Interviewer: The target is a bacterial DUF4258 domain-containing protein, with this sequence: MENVKYELSQHALIRLQERKVESAWLEQVITQPEKTEPDPDDPALEHRLAAIAERGYRVLRVVCDPRATPLKIITVHFDRSVKGKL

The starting minibinder is: SLSLEEYVRIGREILENAHLYSDEEKSRFIDGFIRAVARVEGINFEDLLNRFFDKDGNYYPDPIRPLYVMVRRGERLLARLRAQ

The two are predicted to dock like this:
């Protein structure tokens, strides 16, 4: 349980830094999402969502490929349209 | 103009080397990629393009998601064409 296995694309790593996303928040969302939904354009991809208490309960949306081993993180985004609606 | 095979190959390179390209450069590449896929699939370019935009007309949530989707779609399309 201590080691969450996932792969960050180079783009996802850059987005984490730009948007000041802590790795612990990413790991929270991918292991304990409050909501998981398929990508609207590719149903094999997932969006995993959870509110991040340290960011005023803003919802972190993680776009990932769950068929990749380990799980591949494509990009991350704080999605204001769903704040308080999970 | 680039073939579908070339779009897939270059799209993979961009995904692996995203720091070498601006979001604008990625977006221009994706525009062309979507046009190529739409042509091969026989569907309307604007209809396919608009699926990837947010309400402000930007690739959602950034250009990388559409690029990843298009590379995978292009790979599947090429596989189907080769199996015929």

Designer: Every structure and every effect on binding here comes from computation rather than experiment.

Interviewer: In the first trial, does E16->L/A18->G/D62->F make the binder stickier?

Designer: No, it is predicted to be far less sticky, with no reliable placement on the target. Binder D62 hydrogen-bonds to target H11 and T75 and forms a salt bridge with R15, none of which a phenylalanine side chain can do. That is a plausible cause, but glycine also removes the side chain A18 rests against target H11, and E16 grazes target Q10. The starting design remains the baseline.

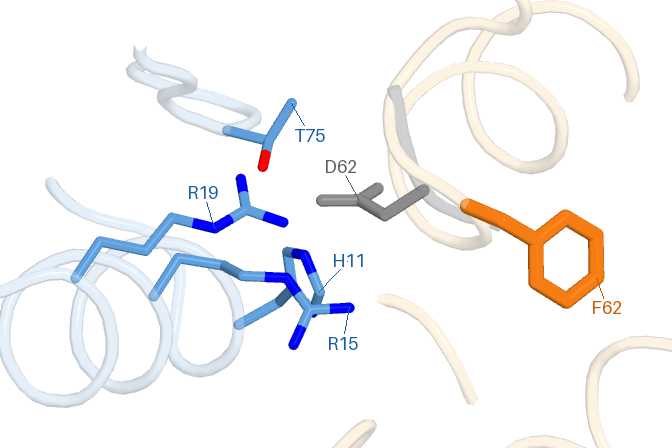
D62->F is overlaid on the earlier pose near target H11, R15, R19 and T75, with the old side chain gray, the new one orange and target residues blue. Each close-up shows one of several predicted models, with close polar atoms joined by dashes; the text counts only contacts that most of the models share.

Interviewer: Characterise the effect of F52->Y/Y68->N.

Designer: Very unfavourable: predicted binding suffers, and the pose becomes uncertain. Binder Y68, in helix 4, lies against target L45, D65, K72 and I74 and hydrogen-bonds to D65. Small, polar asparagine probably covers that partly greasy patch poorly. Binder F52, which leans on target D41, gains a hydroxyl that could also interfere.

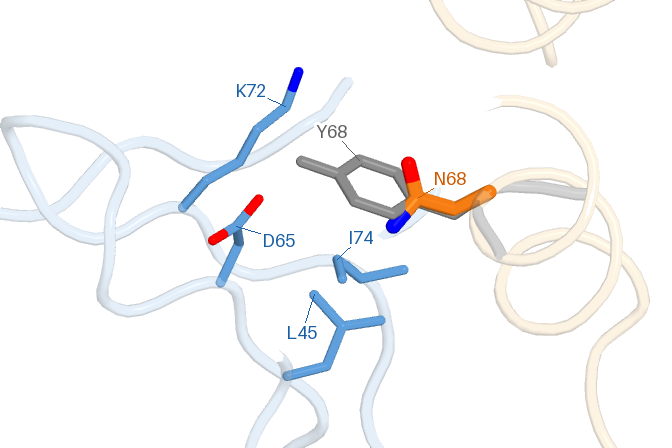
Y68->N is overlaid on the earlier pose beside target L45, D65, K72 and I74.

Interviewer: Is H19->E/E25->D/P61->A an upgrade over the baseline?

Designer: No, it's a large predicted downgrade, without a dependable pose. In the binder's loops, H19 hydrogen-bonds to target Q10 and P61 sits against target T75 and H77. Alanine gives up proline's ring and rigidity, while glutamate brings a charge beside Q10. Either could matter more than E25, which has no lasting contact.

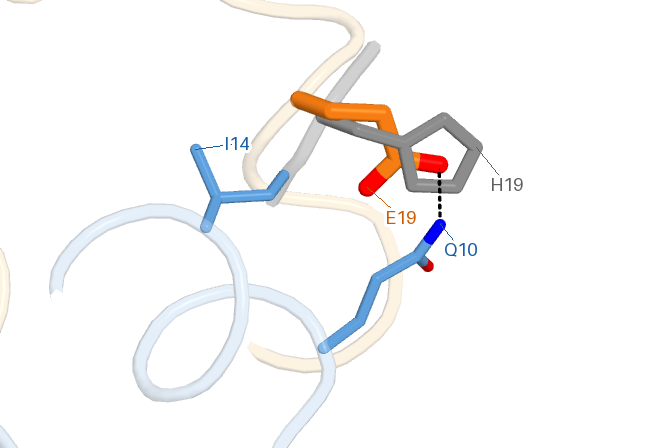
H19->E is shown with target Q10 and I14.

Interviewer: Is the N17->K/P61->L variant going to bind worse?

Designer: Yes, far worse in the prediction, which finds no convincing arrangement. Binder N17 only brushes target Q10, so P61 is the likelier culprit. Neither smaller alanine nor larger leucine restrains the backbone as proline does, which suggests loop shape matters, though neither is tested alone.

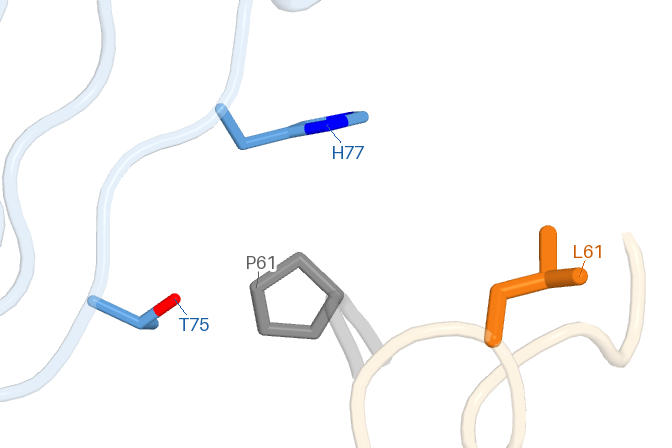
P61->L is overlaid on the earlier pose next to target T75 and H77.

Interviewer: Suppose A18->F/V69->T goes in. What happens to binding?

Designer: Predicted binding drops sharply, and the complex is poorly defined. Binder A18 fits against target H11, where a bulky ring may lack room. V69, in helix 4, rests on target D41 and D42, and threonine keeps its shape but makes it more polar. I can't separate the two effects.

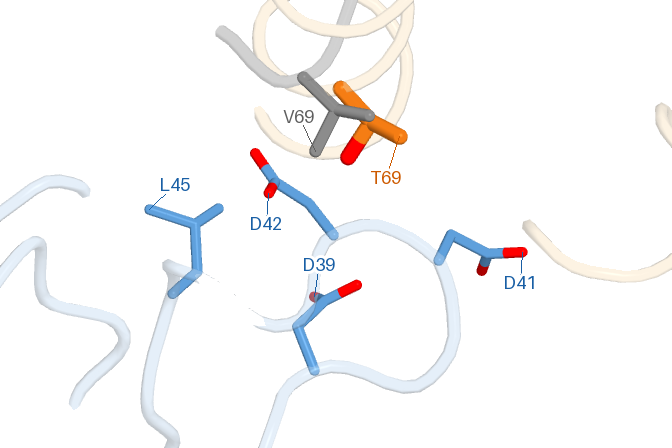
V69->T is shown with target D39, D41, D42 and L45.

Interviewer: Does H19->E/Y60->K make the binder stickier?

Designer: No, it is expected to be much less sticky, with no trustworthy pose. Binder Y60 hydrogen-bonds to target R61 and D79 while lying against H77. Lysine might pair with D79, but it lacks the ring and brings positive charge toward R61. H19->E again alters the contact with target Q10, so it may share the blame.

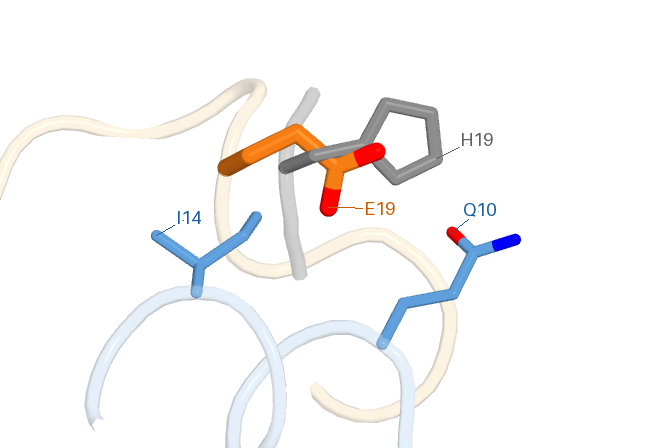
H19->E appears beside target Q10 and I14.

Interviewer: How would you characterise Y60->T/V69->Y?

Designer: Strongly unfavourable: modelled binding suffers and no clear pose emerges. Threonine keeps a hydroxyl, but is probably too short to reach target R61 and D79. Tyrosine at binder position 69 may meanwhile crowd the target's D41 and D42 loop.

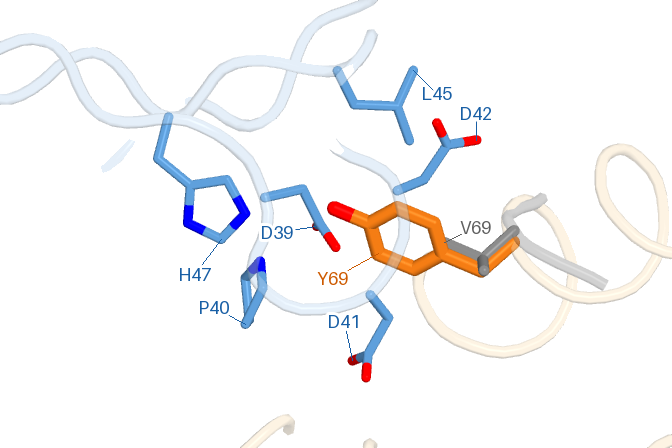
V69->Y is overlaid on the earlier pose among target D39, P40, D41, D42, L45 and H47.

Interviewer: Is L15->I/H19->T an upgrade?

Designer: Yes, it's a predicted upgrade, and it becomes the baseline. Binder T19 keeps the hydrogen bonding and packing with target Q10, adds a backbone hydrogen bond to it, and also touches I14. The backbones of binder E16 and A18 now bond to Q10 too. Elsewhere, binder P61 trades target T75 for V63, R65 leaves V63, and Y68 leaves L45.

Threonine's hydroxyl and methyl seem suited to a polar glutamine beside a greasy isoleucine. Binder position 15 has no regular target contact before or after, but could help position the loop.

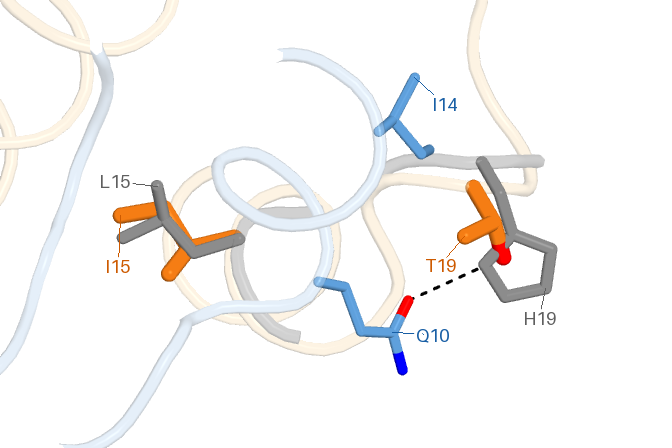
H19->T and L15->I are shown with target Q10 and I14.

Interviewer: Will K26->I/V37->I bind worse?

Designer: Yes, it is computed to bind worse, so the baseline stays. Both positions are in binder helix 2. K26 loses a faint contact with target H11, and position 37 stays off the interface. Binder P61 loses target V63, while binder E16 and R76 gain salt bridges to target K72 and D42, respectively. These contacts don't clearly explain the decline.

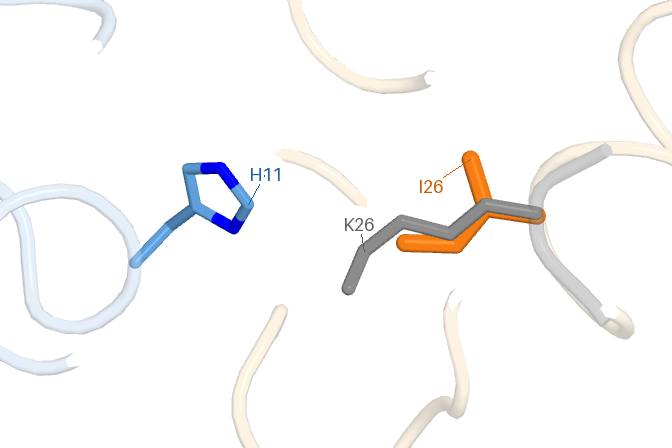
K26->I is shown near target H11.

Interviewer: What happens to binding with A36->R/Y68->V?

Designer: It decreases greatly in the prediction, leaving the binder's placement in doubt. In this baseline, binder Y68 packs against target I74, and valine offers a smaller hydrophobic surface. Binder A36 has no stable target contact, but a long, charged arginine could disturb how helix 2 packs. Either mutation might be responsible.

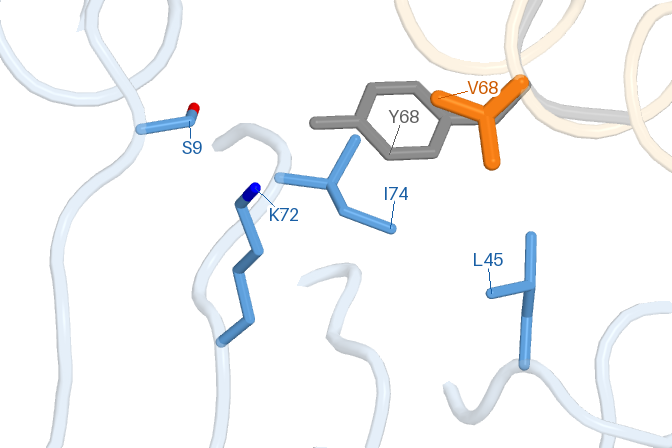
Y68->V is overlaid on the earlier pose near target S9, L45, K72 and I74.

Interviewer: Does V37->I/P66->V make it stickier?

Designer: No, far less sticky by prediction, with no settled pose. Neither binder residue consistently touches the target, so contacts offer no explanation. P66 may shape the early part of helix 4, beside interface residue R65. V37->I has now appeared in both this setback and the one with K26->I, so it is also suspect.

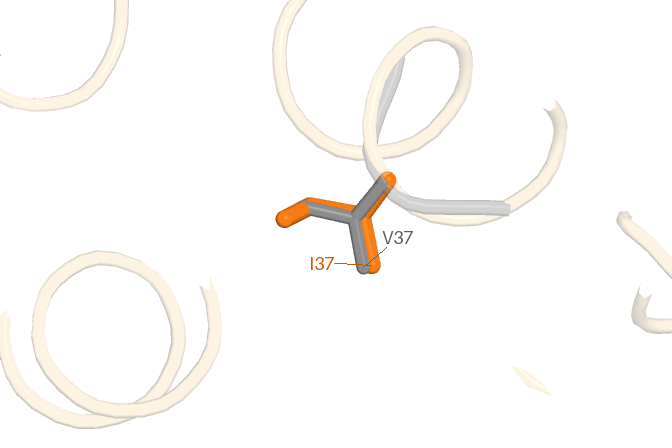
V37->I is overlaid on the earlier pose, with no target residue close enough to draw.

Interviewer: Characterise the effect of D23->E/F53->R/Y68->V.

Designer: Favourable: predicted binding improves, and this is the new baseline. Binder V68 still packs against target I74, so tyrosine is dispensable here. That casts suspicion on A36->R in the earlier pairing, although these companion mutations might be compensating.

Binder D23's salt bridge to target R15 dwindles to a glancing contact with E23, and position 53 stays off the interface. Binder P61 regains target T75, R72 packs against L45, and R76 pairs with D42. In exchange, binder E16 loses its backbone bond to target Q10, P61 leaves V63, and I64 leaves T75. No single mutation can take the credit.

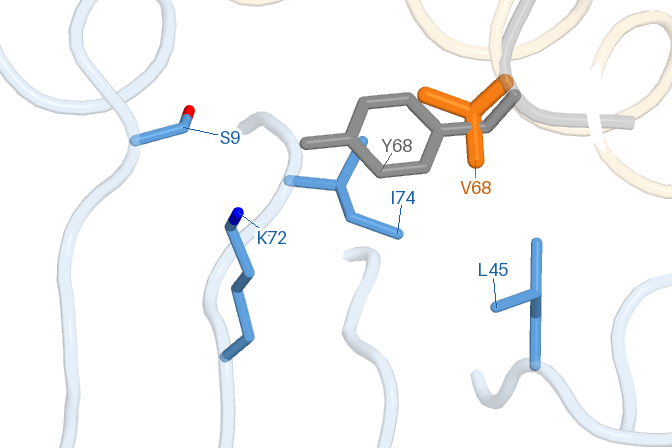
Y68->V is shown with target S9, L45, K72 and I74.

Interviewer: Is F52->R/V69->D an upgrade on that baseline?

Designer: No, it's a steep predicted downgrade, and the docking becomes unreliable. Binder F52 and V69 both rest on target D41, with V69 also touching D42. Aspartate at 69 would probably repel that acidic loop. Arginine at 52 has a complementary charge, but gives up the aromatic packing, and the pair fares badly regardless.

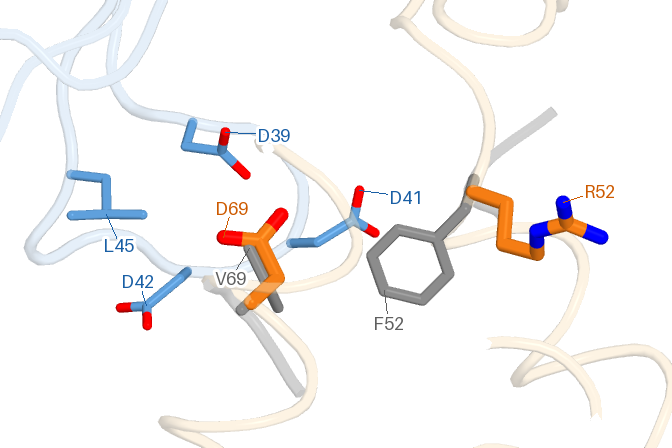
V69->D and F52->R are overlaid on the earlier pose near target D39, D41, D42 and L45.

Interviewer: Is T19->V/E23->M going to bind worse?

Designer: Yes, much worse according to the model, which cannot place it with confidence. In this baseline, binder T19 packs against target Q10 and I14. Valine has a similar shape but lacks the hydroxyl that can bond to Q10. Methionine at 23 removes a negative charge near target R15. Losing either polar group could contribute.

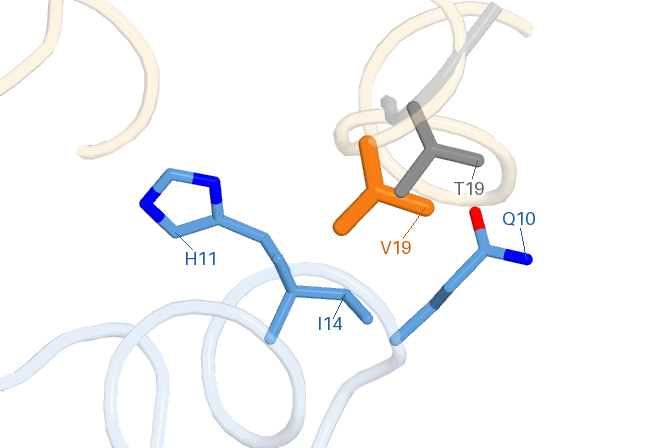
T19->V is overlaid on the earlier pose beside target Q10, H11 and I14.

Interviewer: Say R51->E/Y60->Q is introduced. What happens?

Designer: Computed binding falls a long way. Binder R51, in helix 3, forms a salt bridge with target D41 and a hydrogen bond to the backbone of P40. Glutamate loses both and puts a like charge beside D41. Binder Q60 keeps none of tyrosine's contacts with target R61, H77 and D79, and T19 loses its packing on target Q10. Both mutations remove contacts, so both probably cost something.

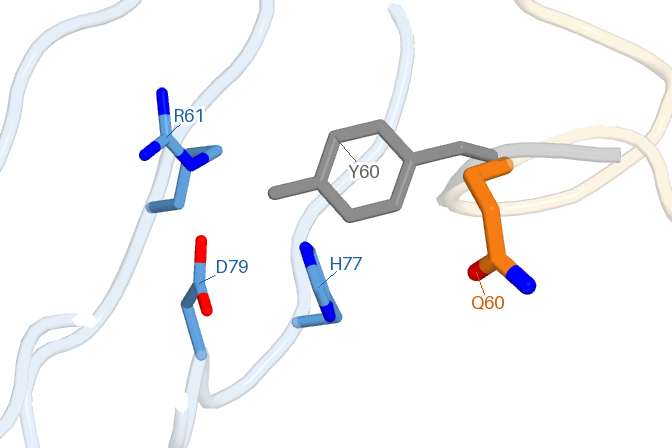
Y60->Q is shown with target R61, H77 and D79.

Interviewer: Does K26->I/E46->R make the binder stickier?

Designer: No, it is predicted to be about equally sticky, and the baseline holds. Binder position 26 again loses its light touch on target H11, while position 46, in helix 3, has no persistent target contact with either charge. Binder E16 gains a salt bridge to target K72, without an evident net benefit.

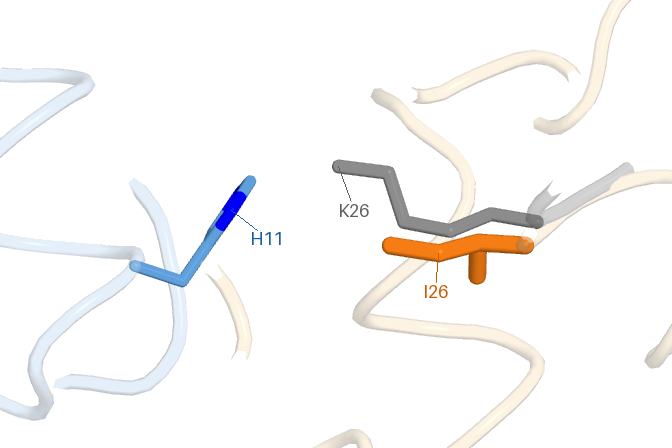
K26->I is drawn beside target H11.

Interviewer: And how would you characterise L20->K/K26->I?

Designer: Favourable: binding is predicted to improve, and both mutations are kept. Neither new side chain holds a contact with the target, and K26's slight contact with target H11 disappears, so the interface doesn't explain the gain. Lysine may suit the binder's loop better than leucine. K26->I has now accompanied a loss, a tie and a gain, so its companions or the background appear to matter.

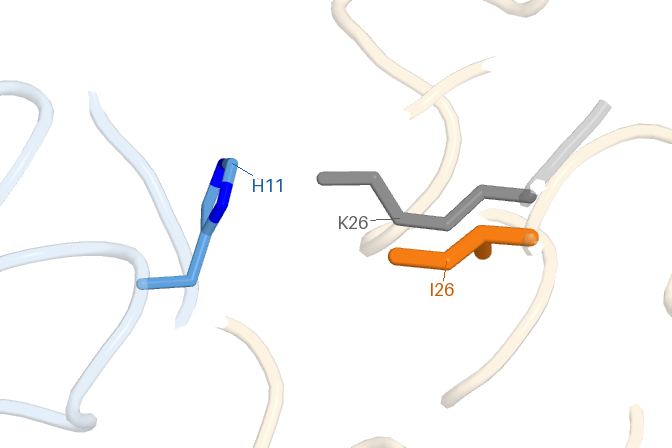
K26->I is shown alongside target H11.

Interviewer: Which design is best overall?

Designer: That last variant, predicted to bind far better than the start, with a confidently modelled interface. It carries L15->I/H19->T/L20->K/D23->E/K26->I/F53->R/Y68->V and reads: SLSLEEYVRIGREIIENATKYSEEEISRFIDGFIRAVARVEGINFEDLLNRFRDKDGNYYPDPIRPLVVMVRRGERLLARLRAQ

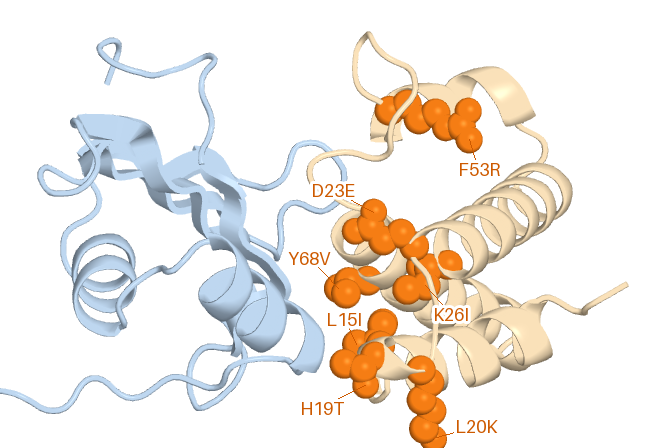
The final complex shows the target in pale blue, the binder in pale orange and the side chains that differ from the start as orange spheres.

Interviewer: So what does this target want from a binder?

Designer: The predictions favour positive charge facing its acidic loop. Binder R51 pairs with target D41, R65 with D39 and D41, and R72 and R76 with D42, while F52 and V69 supply nonpolar packing.

They also favour keeping the binder's Y60, P61 and D62 together: an aromatic ring with a hydroxyl for target R61, H77 and D79, a rigid proline against T75 and H77, and a carboxylate for H11, R15 and T75. Nearby, binder I64 covers target H11, and a hydrophobic residue at 68, even one as small as valine, meets I74. Target Q10 and I14 are well served by small, polar T19, with the backbone of A18 also bonding to Q10.

The predictions argue against acidic residues at binder positions 51 and 69, replacing Y60, P61 or D62, and assuming that positions off the interface are free to change. Every trial combines mutations, so these preferences remain inferences.